# Designing a nanobody against a Streptomyces helicase associated domain

The target is a helicase associated domain-containing protein from an unclassified Streptomyces.

Target sequence: MKASITRALADARLDDARQYRAAHGHLDPPAPTVVNGRRLDAWIRVQRARRHLGRLTPQQITALDELAIRW

Starting nanobody, numbered sequentially rather than by an antibody scheme: QVQLVESGGGLVQAGASLRLSCAASGSILTSGFNVMGWYRQAPGKQRELVAAIDVNDGVTNYADSVKGRFTISRDRAKNMVYLQMNSLKPEDTAVYYCNFLSEYGGRYQDSWGQGTQVTVSS

Folding the sequences together gives this model.
């Protein structure tokens, strides 16, 4: 139960990224960019930093690679 | 808000060493995700990551071009982050910037220092 809720909340951030990419054809939102009330630009900056520090799982990296994130 | 001041840049010969310092002041967070990083920008180039350190647990990462030559470190008691640069090459010539990136509860900080010039002559 709690793992499913946590996964659903994590998927909301990825859904924001998917919406942006679908609308713009890339995942390089300028600061500030707000999608669904959340700062997508800042979230992406944090994902890059997490990747550089070895904090992302292979699954998380794959999901963002499919959205054409630039690392 | 966090304020950052870099120091330690200068003109050196290839093969020399320099140590950059970044003094952080203001509201330094200990919760959430908190990263200090060194970036550099050479004339006509985009700013690039050189090294990063998680200020809570000390995990580091480096650009491939500096691995084995540069070391990032921190002194949590003094709110200092350092970049030890050994075996400097002319291609290391750039303005070096300290960055603090934090996220807690969906709130973000992304603070930059003024930069310090490093020039490496052959």
């Amino acid at each position: 139960m709690k793992a499913s809720i946590t996964r659903a909340l994590a998927d909301a951030r990825l859904d924001d990224a998917r919406q942006y990419r679908a609308a713009h054809g890339h995942l390089d939102p300028p600061a500030p960019t707000v999608v669904n009330g959340r700062r997508l630009d800042a979230w992406i900056r944090v994902q890059r930093a997490r990747r550089h520090l070895g904090r992302l799982t292979p699954q998380q990296i794959t999901a963002l690679d499919e959205l054409a994130i630039r690392w | 808000q966090v304020q950052l001041v870099e120091s330690g840049g200068g003109l050196v010969q290839a093969g020399a060493s320099l140590r950059l310092s970044c003094a952080a002041s203001g509201s330094i967070l200990t919760s959430g995700f908190n990263v200090m990083g060194w970036y550099r920008q050479a004339p006509g180039k985009q700013r690039e990551l050189v090294a990063a350190i998680d200020v809570n647990d000390g995990v580091t990462n480096y650009a491939d071009s500096v691995k084995g030559r540069f070391t990032i470190s921190r002194d949590r008691a003094k709110n200092m982050v350092y970049l030890q640069m050994n075996s400097l090459k002319p291609e290391d010539t750039a303005v070096y910037y300290c960055n603090f990136l934090s996220e807690y509860g969906g709130r973000y900080q992304d603070s930059w220092g003024q930069g310090t010039q490093v020039t490496v002559s052959s």

Every structure and outcome here is a computed prediction, not a measurement.

## Step 1: V59F

Where should the V59F variant rank against the starting design in binding the target?

Prediction: Below it. In the binder's CDR2 loop, Val59 only grazes target Leu53 and Arg55, while phenylalanine rests against both. The ring may crowd this spot, but the contacts alone do not explain the loss. Val59 stays.

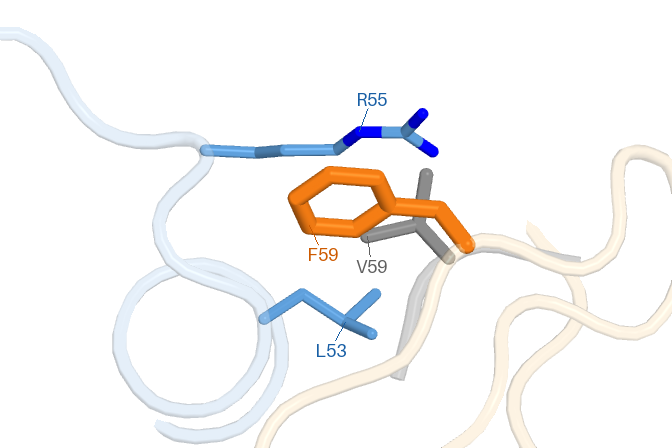
V59F beside target Leu53 and Arg55, with the old side chain gray, the new one orange and target residues blue. Dashes in these pictures mark polar contacts in a single prediction; the description keeps to bonds found in a majority of the models.

## Step 2: F33W, D57I, N61S

Is the variant with F33W, D57I and N61S predicted to be the better binder?

Prediction: No, far worse. In the starting binder, Phe33 of CDR1 lies against target Val46, Ala49, Arg50 and Leu53. In CDR2, Asp57 forms a salt bridge with target Arg55, and Asn61 hydrogen-bonds to the backbone of target His52. The variant cannot be placed reliably, so the larger ring, missing charge and shortened polar side chain all remain suspects.

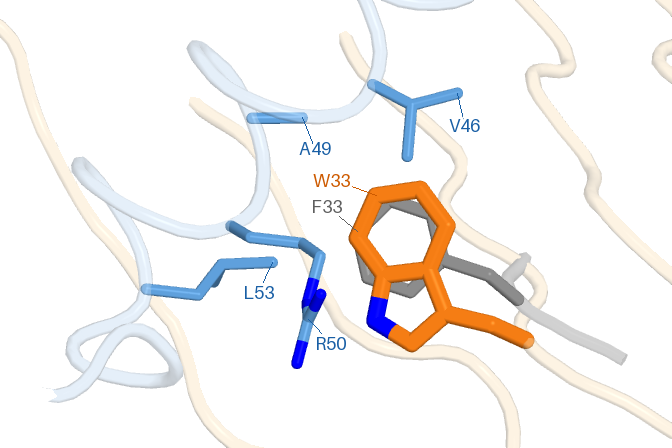
F33W with target Val46, Ala49, Arg50 and Leu53.

## Step 3: L29S, N34V, V35M

Do L29S, N34V and V35M, all in CDR1, do anything to binding?

Prediction: Yes, they strengthen it, and all three are carried forward. Binder Val35 touches target Leu53, and the longer methionine also reaches target Ala49. Binder positions 29 and 34 make no lasting contact before or after. The added packing is a tempting explanation, but the other substitutions could act through the loop's shape.

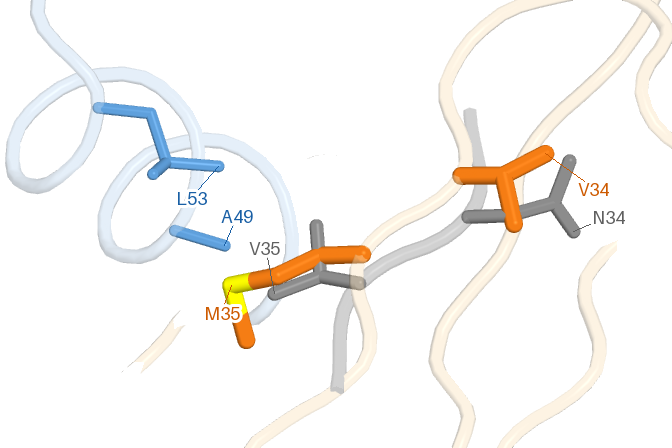
V35M and N34V, shown with target Ala49 and Leu53.

## Step 4: G106D

Does G106D make the interface more complementary?

Prediction: Yes, binding improves, and Asp106 joins the best design so far. Gly106, in the binder's CDR3, hardly reaches target Arg13. Aspartate forms a salt bridge with that arginine, and the backbone of binder Gly105 gains a hydrogen bond to it. This substitution comes alone and earns the credit, probably by giving a positive target residue a negative partner.

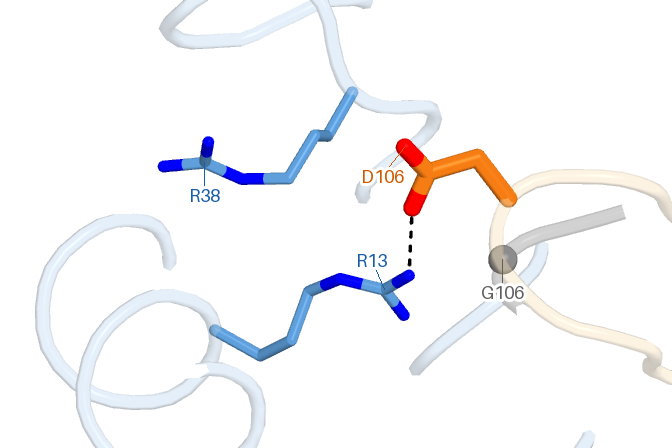
G106D with target Arg13 and Arg38.

## Step 5: R107I

True or false: R107I would cost the binder some of its binding.

Prediction: False; binding stays about the same. Although it neighbours Asp106 in CDR3, position 107 has no persistent target contact as arginine or isoleucine, which may explain the indifference. The design keeps Arg107.

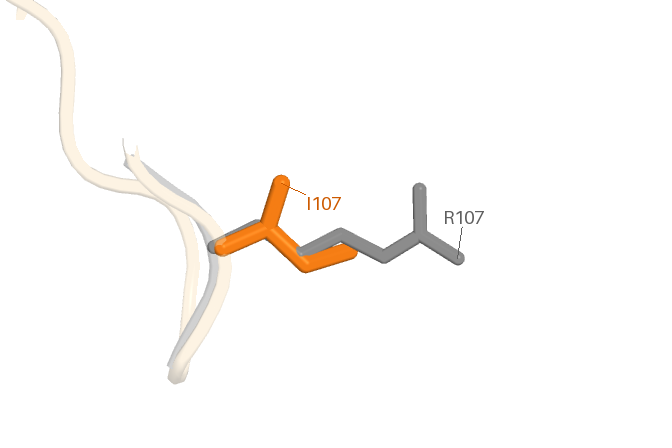
R107I, with no target residue near enough to draw.

## Step 6: F33L, A52G, D54E

How should the variant with F33L, A52G and D54E rank against the best design so far?

Prediction: Far below it. Binder Leu33 only skims the target helix that phenylalanine covered. In CDR2, Gly52 loses alanine's faint contact with target Leu53, and Glu54 touches target Leu53 and Arg55 without aspartate's salt bridge. Binder Met35, Val59 and Gly105 also lose contacts. Even conservative substitutions, taken together, seem able to loosen a broad area.

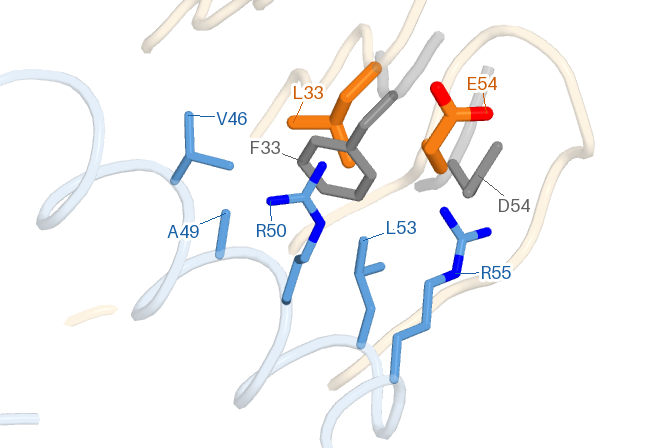
F33L and D54E with target Val46, Ala49, Arg50, Leu53 and Arg55.

## Step 7: V59I, L101E, E103Q

Are V59I, L101E and E103Q expected to make a better binder?

Prediction: No, a far worse one. Beforehand, binder Val59 leans on target Arg55. In CDR3, Leu101 sits against target Arg45 and Val46, and Glu103 pairs with target Arg13 and Arg50. No dependable pose emerges for the variant. Plausibly, the charge is now misplaced, removed from between two arginines and added beside a nonpolar valine.

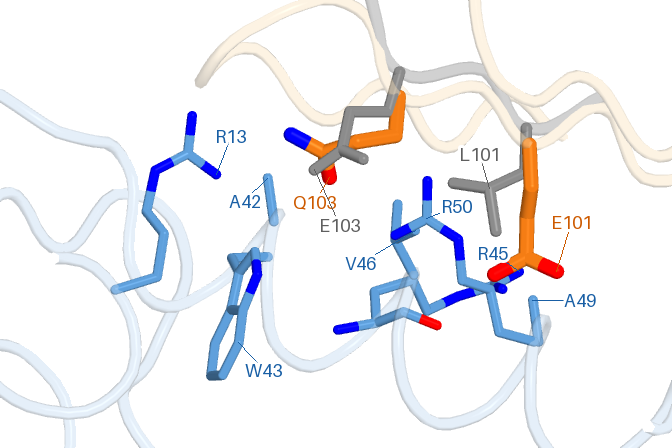
E103Q and L101E, overlaid on the earlier design's pose, with target residues including Arg13, Arg45, Val46 and Arg50.

## Step 8: N99L, L101S, E103D

Do N99L, L101S and E103D affect binding at all?

Prediction: Yes, they weaken it greatly. Leucine cannot replace the side-chain hydrogen bond from binder Asn99 to target Arg45. Serine offers target Val46 less surface than Leu101 does, and Asp103 may fall short of target Arg13 and Arg50. These are inferences, since the variant's placement is uncertain.

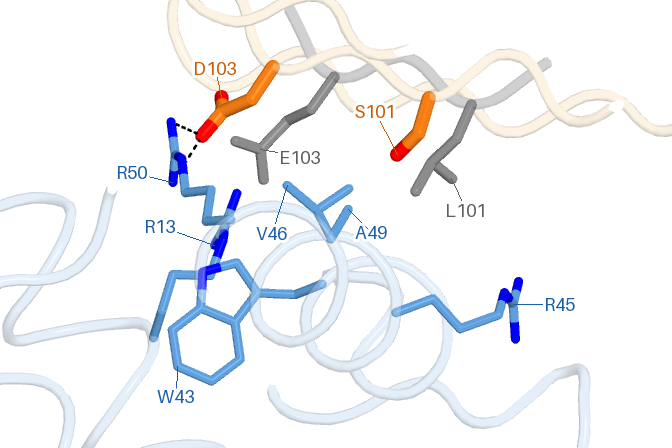
E103D and L101S with target residues including Arg13, Arg45, Val46 and Arg50.

## Step 9: D54N, E103D

Do D54N and E103D improve the match with the target?

Prediction: No, binding worsens. Neutral Asn54 loses the binder's salt bridge from that position to target Arg55. Binder Asp103 still touches target Val46 but no longer pairs with Arg13 or Arg50, and binder Gly105 loses its hydrogen bond. One substitution keeps size and the other keeps charge, yet these salt bridges appear to need both.

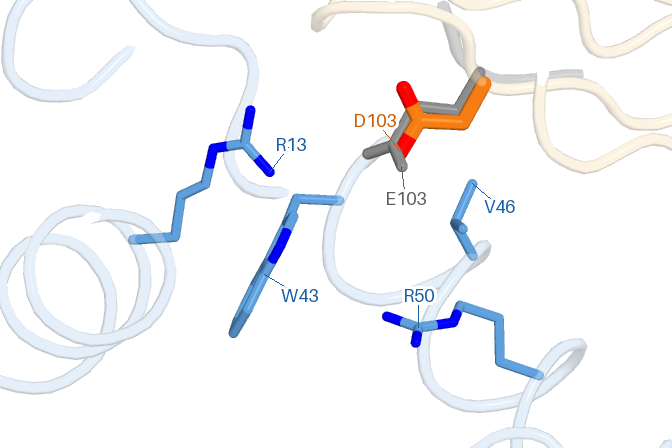
E103D with target Arg13, Trp43, Val46 and Arg50.

## Step 10: V59N, N99Y, D110F

True or false: V59N, N99Y and D110F would cost some binding.

Prediction: True, some binding is lost. In CDR3, Asn99 hydrogen-bonds to target Arg45 and Asp110 forms a salt bridge with it. Tyr99 scarcely meets that arginine, while Phe110 lies against it and target Ala42 without offering a charge.

Binder Asn59 trades packing against target Arg55 for a hydrogen bond to the backbone of target Leu53. Binder Tyr39 and Ala52 gain contacts with target His52 and Leu53, respectively. These additions apparently cannot replace the arginine's polar partners.

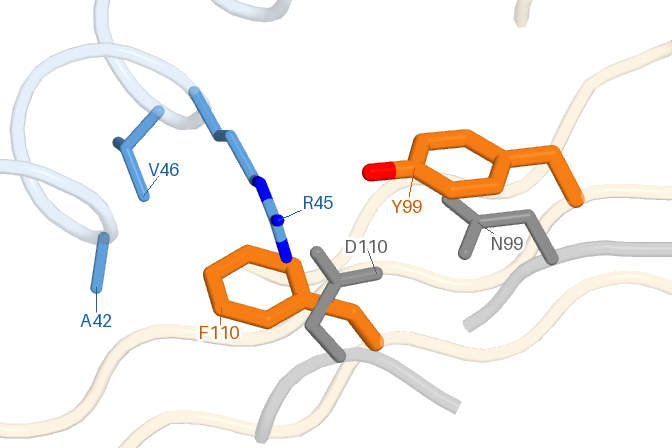
D110F and N99Y with target Ala42, Arg45 and Val46.

## Step 11: M35V, R107I

Where does the variant with M35V and R107I rank against the best design so far?

Prediction: About level with it, so neither substitution is kept. Binder Val35 retains target Leu53 but gives up Ala49, binder Val59 slips off target Arg55, and position 107 again has no stable contact. Since R107I is neutral alone, methionine seems to add little over valine, which cautions against crediting it for step 3.

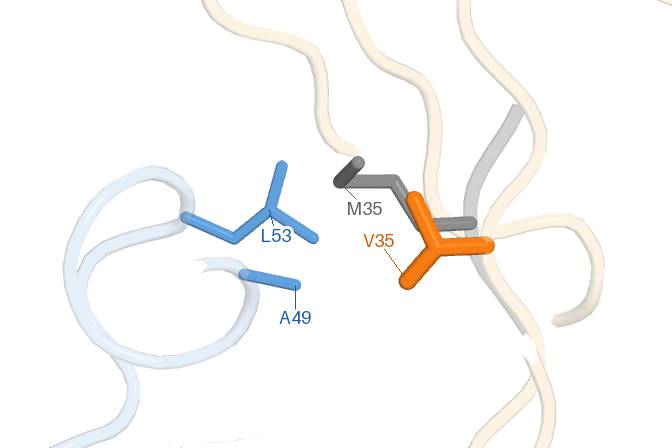
M35V with target Ala49 and Leu53.

## Step 12: D57E, D110G

Is the variant with D57E and D110G predicted to bind better?

Prediction: No, worse. Binder Glu57 preserves the salt bridge to target Arg55, but neighbouring Asp54 loses its own. Binder Gly110 gives up both packing and charge pairing with target Arg45, and the hydrogen bonds from binder Asn99 and Gly105 disappear. Either substitution could be responsible.

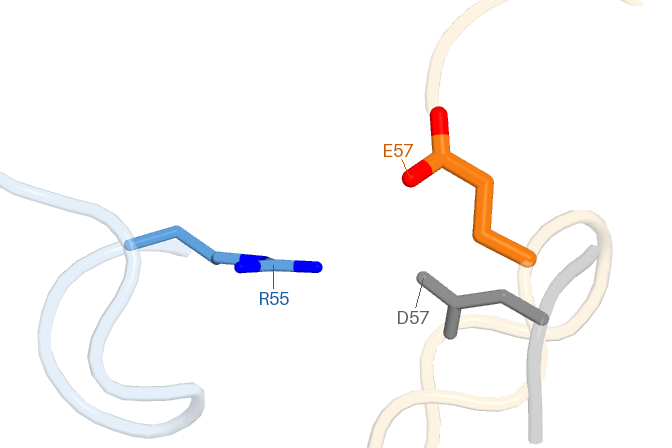
D57E with target Arg55.

## Step 13: N99D, Y108D

Do N99D and Y108D make any difference to binding?

Prediction: Yes, they weaken it sharply. Tyr108 of CDR3 nestles against target Arg39, Ala42, Trp43 and Val46 and hydrogen-bonds to target Arg13, while binder Asn99 bonds to target Arg45. The variant has no trustworthy pose. Acids might seem suited to so many arginines, but a small aspartate probably cannot replace a broad aromatic ring.

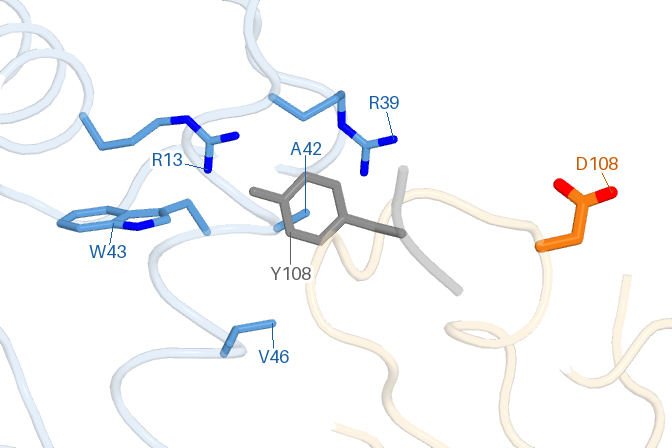
Y108D, overlaid on the earlier design's pose, with target Arg13, Arg39, Ala42, Trp43 and Val46.

## Step 14: M35W, D110E

Do M35W and D110E improve complementarity at the interface?

Prediction: Yes, binding improves, and both are carried forward. Binder Trp35 keeps methionine's contacts with target Ala49 and Leu53 and adds His52. Binder Glu110 maintains the packing and salt bridge with target Arg45, though it approaches the like charge of target Asp41, and binder Asn99 loses its hydrogen bond. The broad indole ring may outweigh those costs, but neither substitution is tested alone.

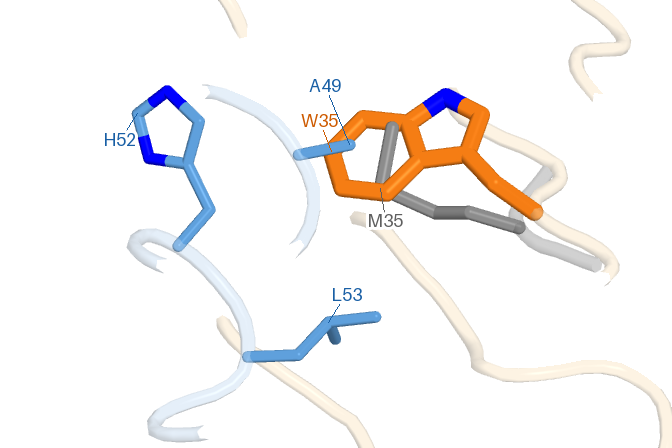
M35W with target Ala49, His52 and Leu53.

## Step 15: D54I, Y108Q

True or false: D54I and Y108Q would loosen the binder's hold.

Prediction: True, by a large margin. Isoleucine cannot reproduce the salt bridge from binder Asp54 to target Arg55, and glutamine lacks the ring that Tyr108 lays against target Arg39, Ala42, Trp43 and Val46. The modelled complex is too uncertain to show new contacts, but this is another steep fall involving that tyrosine.

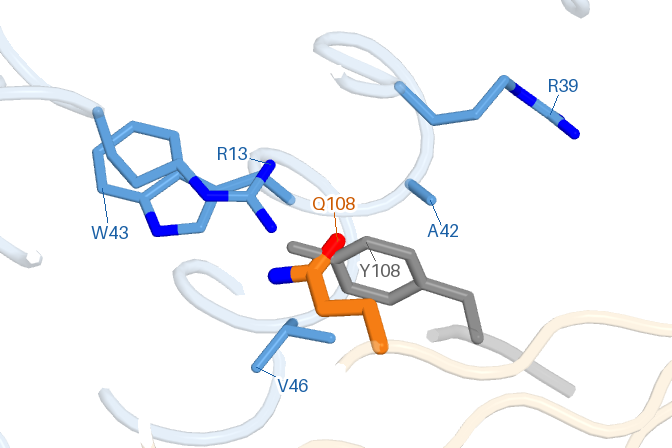
Y108Q with target Arg13, Arg39, Ala42, Trp43 and Val46.

## Step 16: I53K, D57Y

How should the variant with I53K and D57Y rank against the best design so far?

Prediction: Far below it. Binder position 53 only brushes target Leu53, whether as isoleucine or lysine. Binder Tyr57 loses aspartate's salt bridge to target Arg55 and finds no steady replacement. Together the substitutions make CDR2 less negative, which probably suits that arginine poorly, even though binder Val59 gains contact with target Leu53.

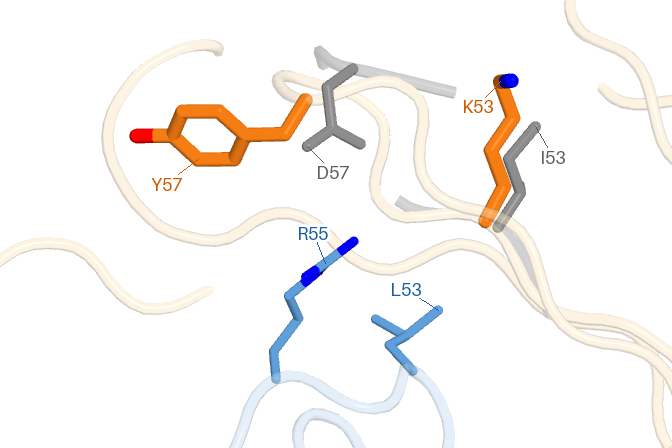
D57Y and I53K with target Leu53 and Arg55.

## Step 17: F33I, I53V, E110Q

Is a design with F33I, I53V and E110Q expected to be the better binder?

Prediction: No, far worse. The binder gives up the Phe33 ring that covers the target helix and the Glu110 charge that pairs with target Arg45, while Ile53 has little contact to lose. The first two changes look the likelier causes, though there is no reliable pose to check.

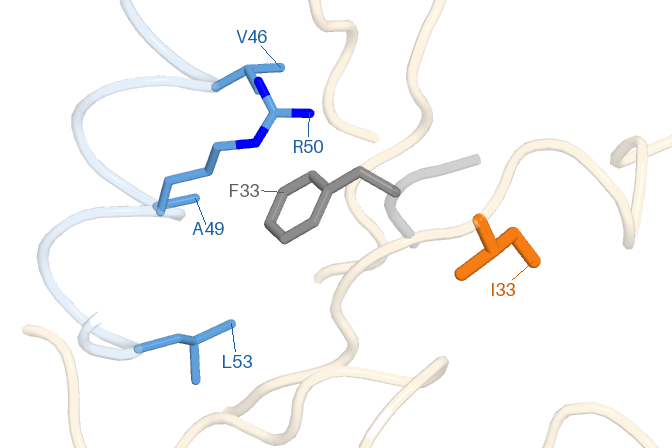
F33I, overlaid on the earlier design's pose, with target Val46, Ala49, Arg50 and Leu53.

## Step 18: W35I

Does W35I improve the fit to the target?

Prediction: No, binding worsens greatly, and the variant cannot be positioned with confidence. Isoleucine probably cannot span target Ala49, His52 and Leu53 as binder Trp35 does. Size cannot be the whole story, however, because the smaller valine is tolerated in step 11. Isoleucine's shape or the presence of binder Glu110 may matter; the contacts leave this open.

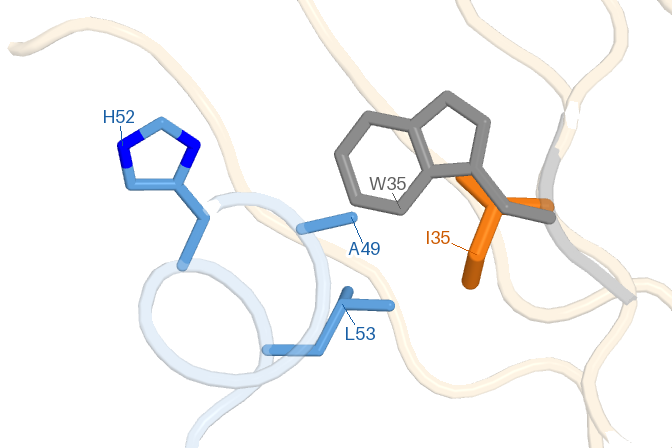
W35I with target Ala49, His52 and Leu53.

## Step 19: D57V, L101I, D106Y

Do D57V, L101I and D106Y change binding at all?

Prediction: Yes, they weaken it severely. Binder Val57 still touches target Arg55, and binder Tyr106 spreads over target Leu9, Arg13 and Arg38, but both positions lose their salt bridges. Binder Ile101 leaves target Arg45 and only grazes Val46, while binder Tyr108 loses target Arg39 and Trp43. Packing seems a poor exchange for charge pairing here, although the altered branching at 101 may share the blame.

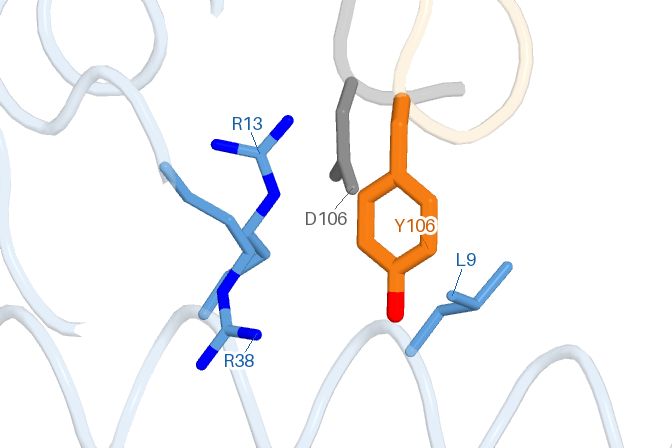
D106Y with target Leu9, Arg13 and Arg38.

## The final design and what the target wants

The best design overall comes from step 14. It differs from the start by L29S, N34V, V35W, G106D and D110E, and is predicted to bind far better, with a confidently modelled interface.

Final sequence: QVQLVESGGGLVQAGASLRLSCAASGSISTSGFVWMGWYRQAPGKQRELVAAIDVNDGVTNYADSVKGRFTISRDRAKNMVYLQMNSLKPEDTAVYYCNFLSEYGDRYQESWGQGTQVTVSS

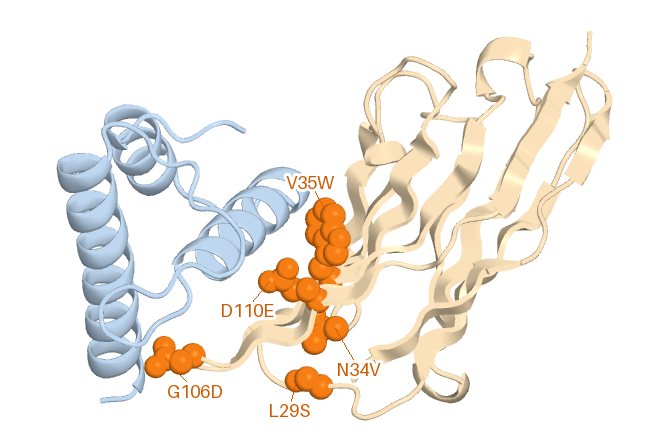
The final complex, with the target pale blue, the binder pale orange and side chains that differ from the start as orange spheres.

The predictions favor aromatic and nonpolar side chains along the target's helical surface from Ala42 to Leu53. Binder Phe33, Trp35, Leu101 and Tyr108 supply that cover, while binder Leu49 and Asn61 meet target His52. Of these, only Trp35 is tested by a lone substitution.

Around that core, they favor acids that reach the target's arginines: binder Asp54 and Asp57 for Arg55, Glu103 for Arg50, Asp106 for Arg13, and aspartate or glutamate at 110 for Arg45. The evidence is cleanest for Asp106. Binder position 107, with no lasting contact, accepts either residue tried.

The predictions argue against stripping those charges, shortening Glu103, replacing the core rings or Leu101, and putting phenylalanine at 59, though most of these warnings rest on combined substitutions. Extra contact alone does not ensure better predicted binding, and every variant that trades a salt bridge for packing ranks lower.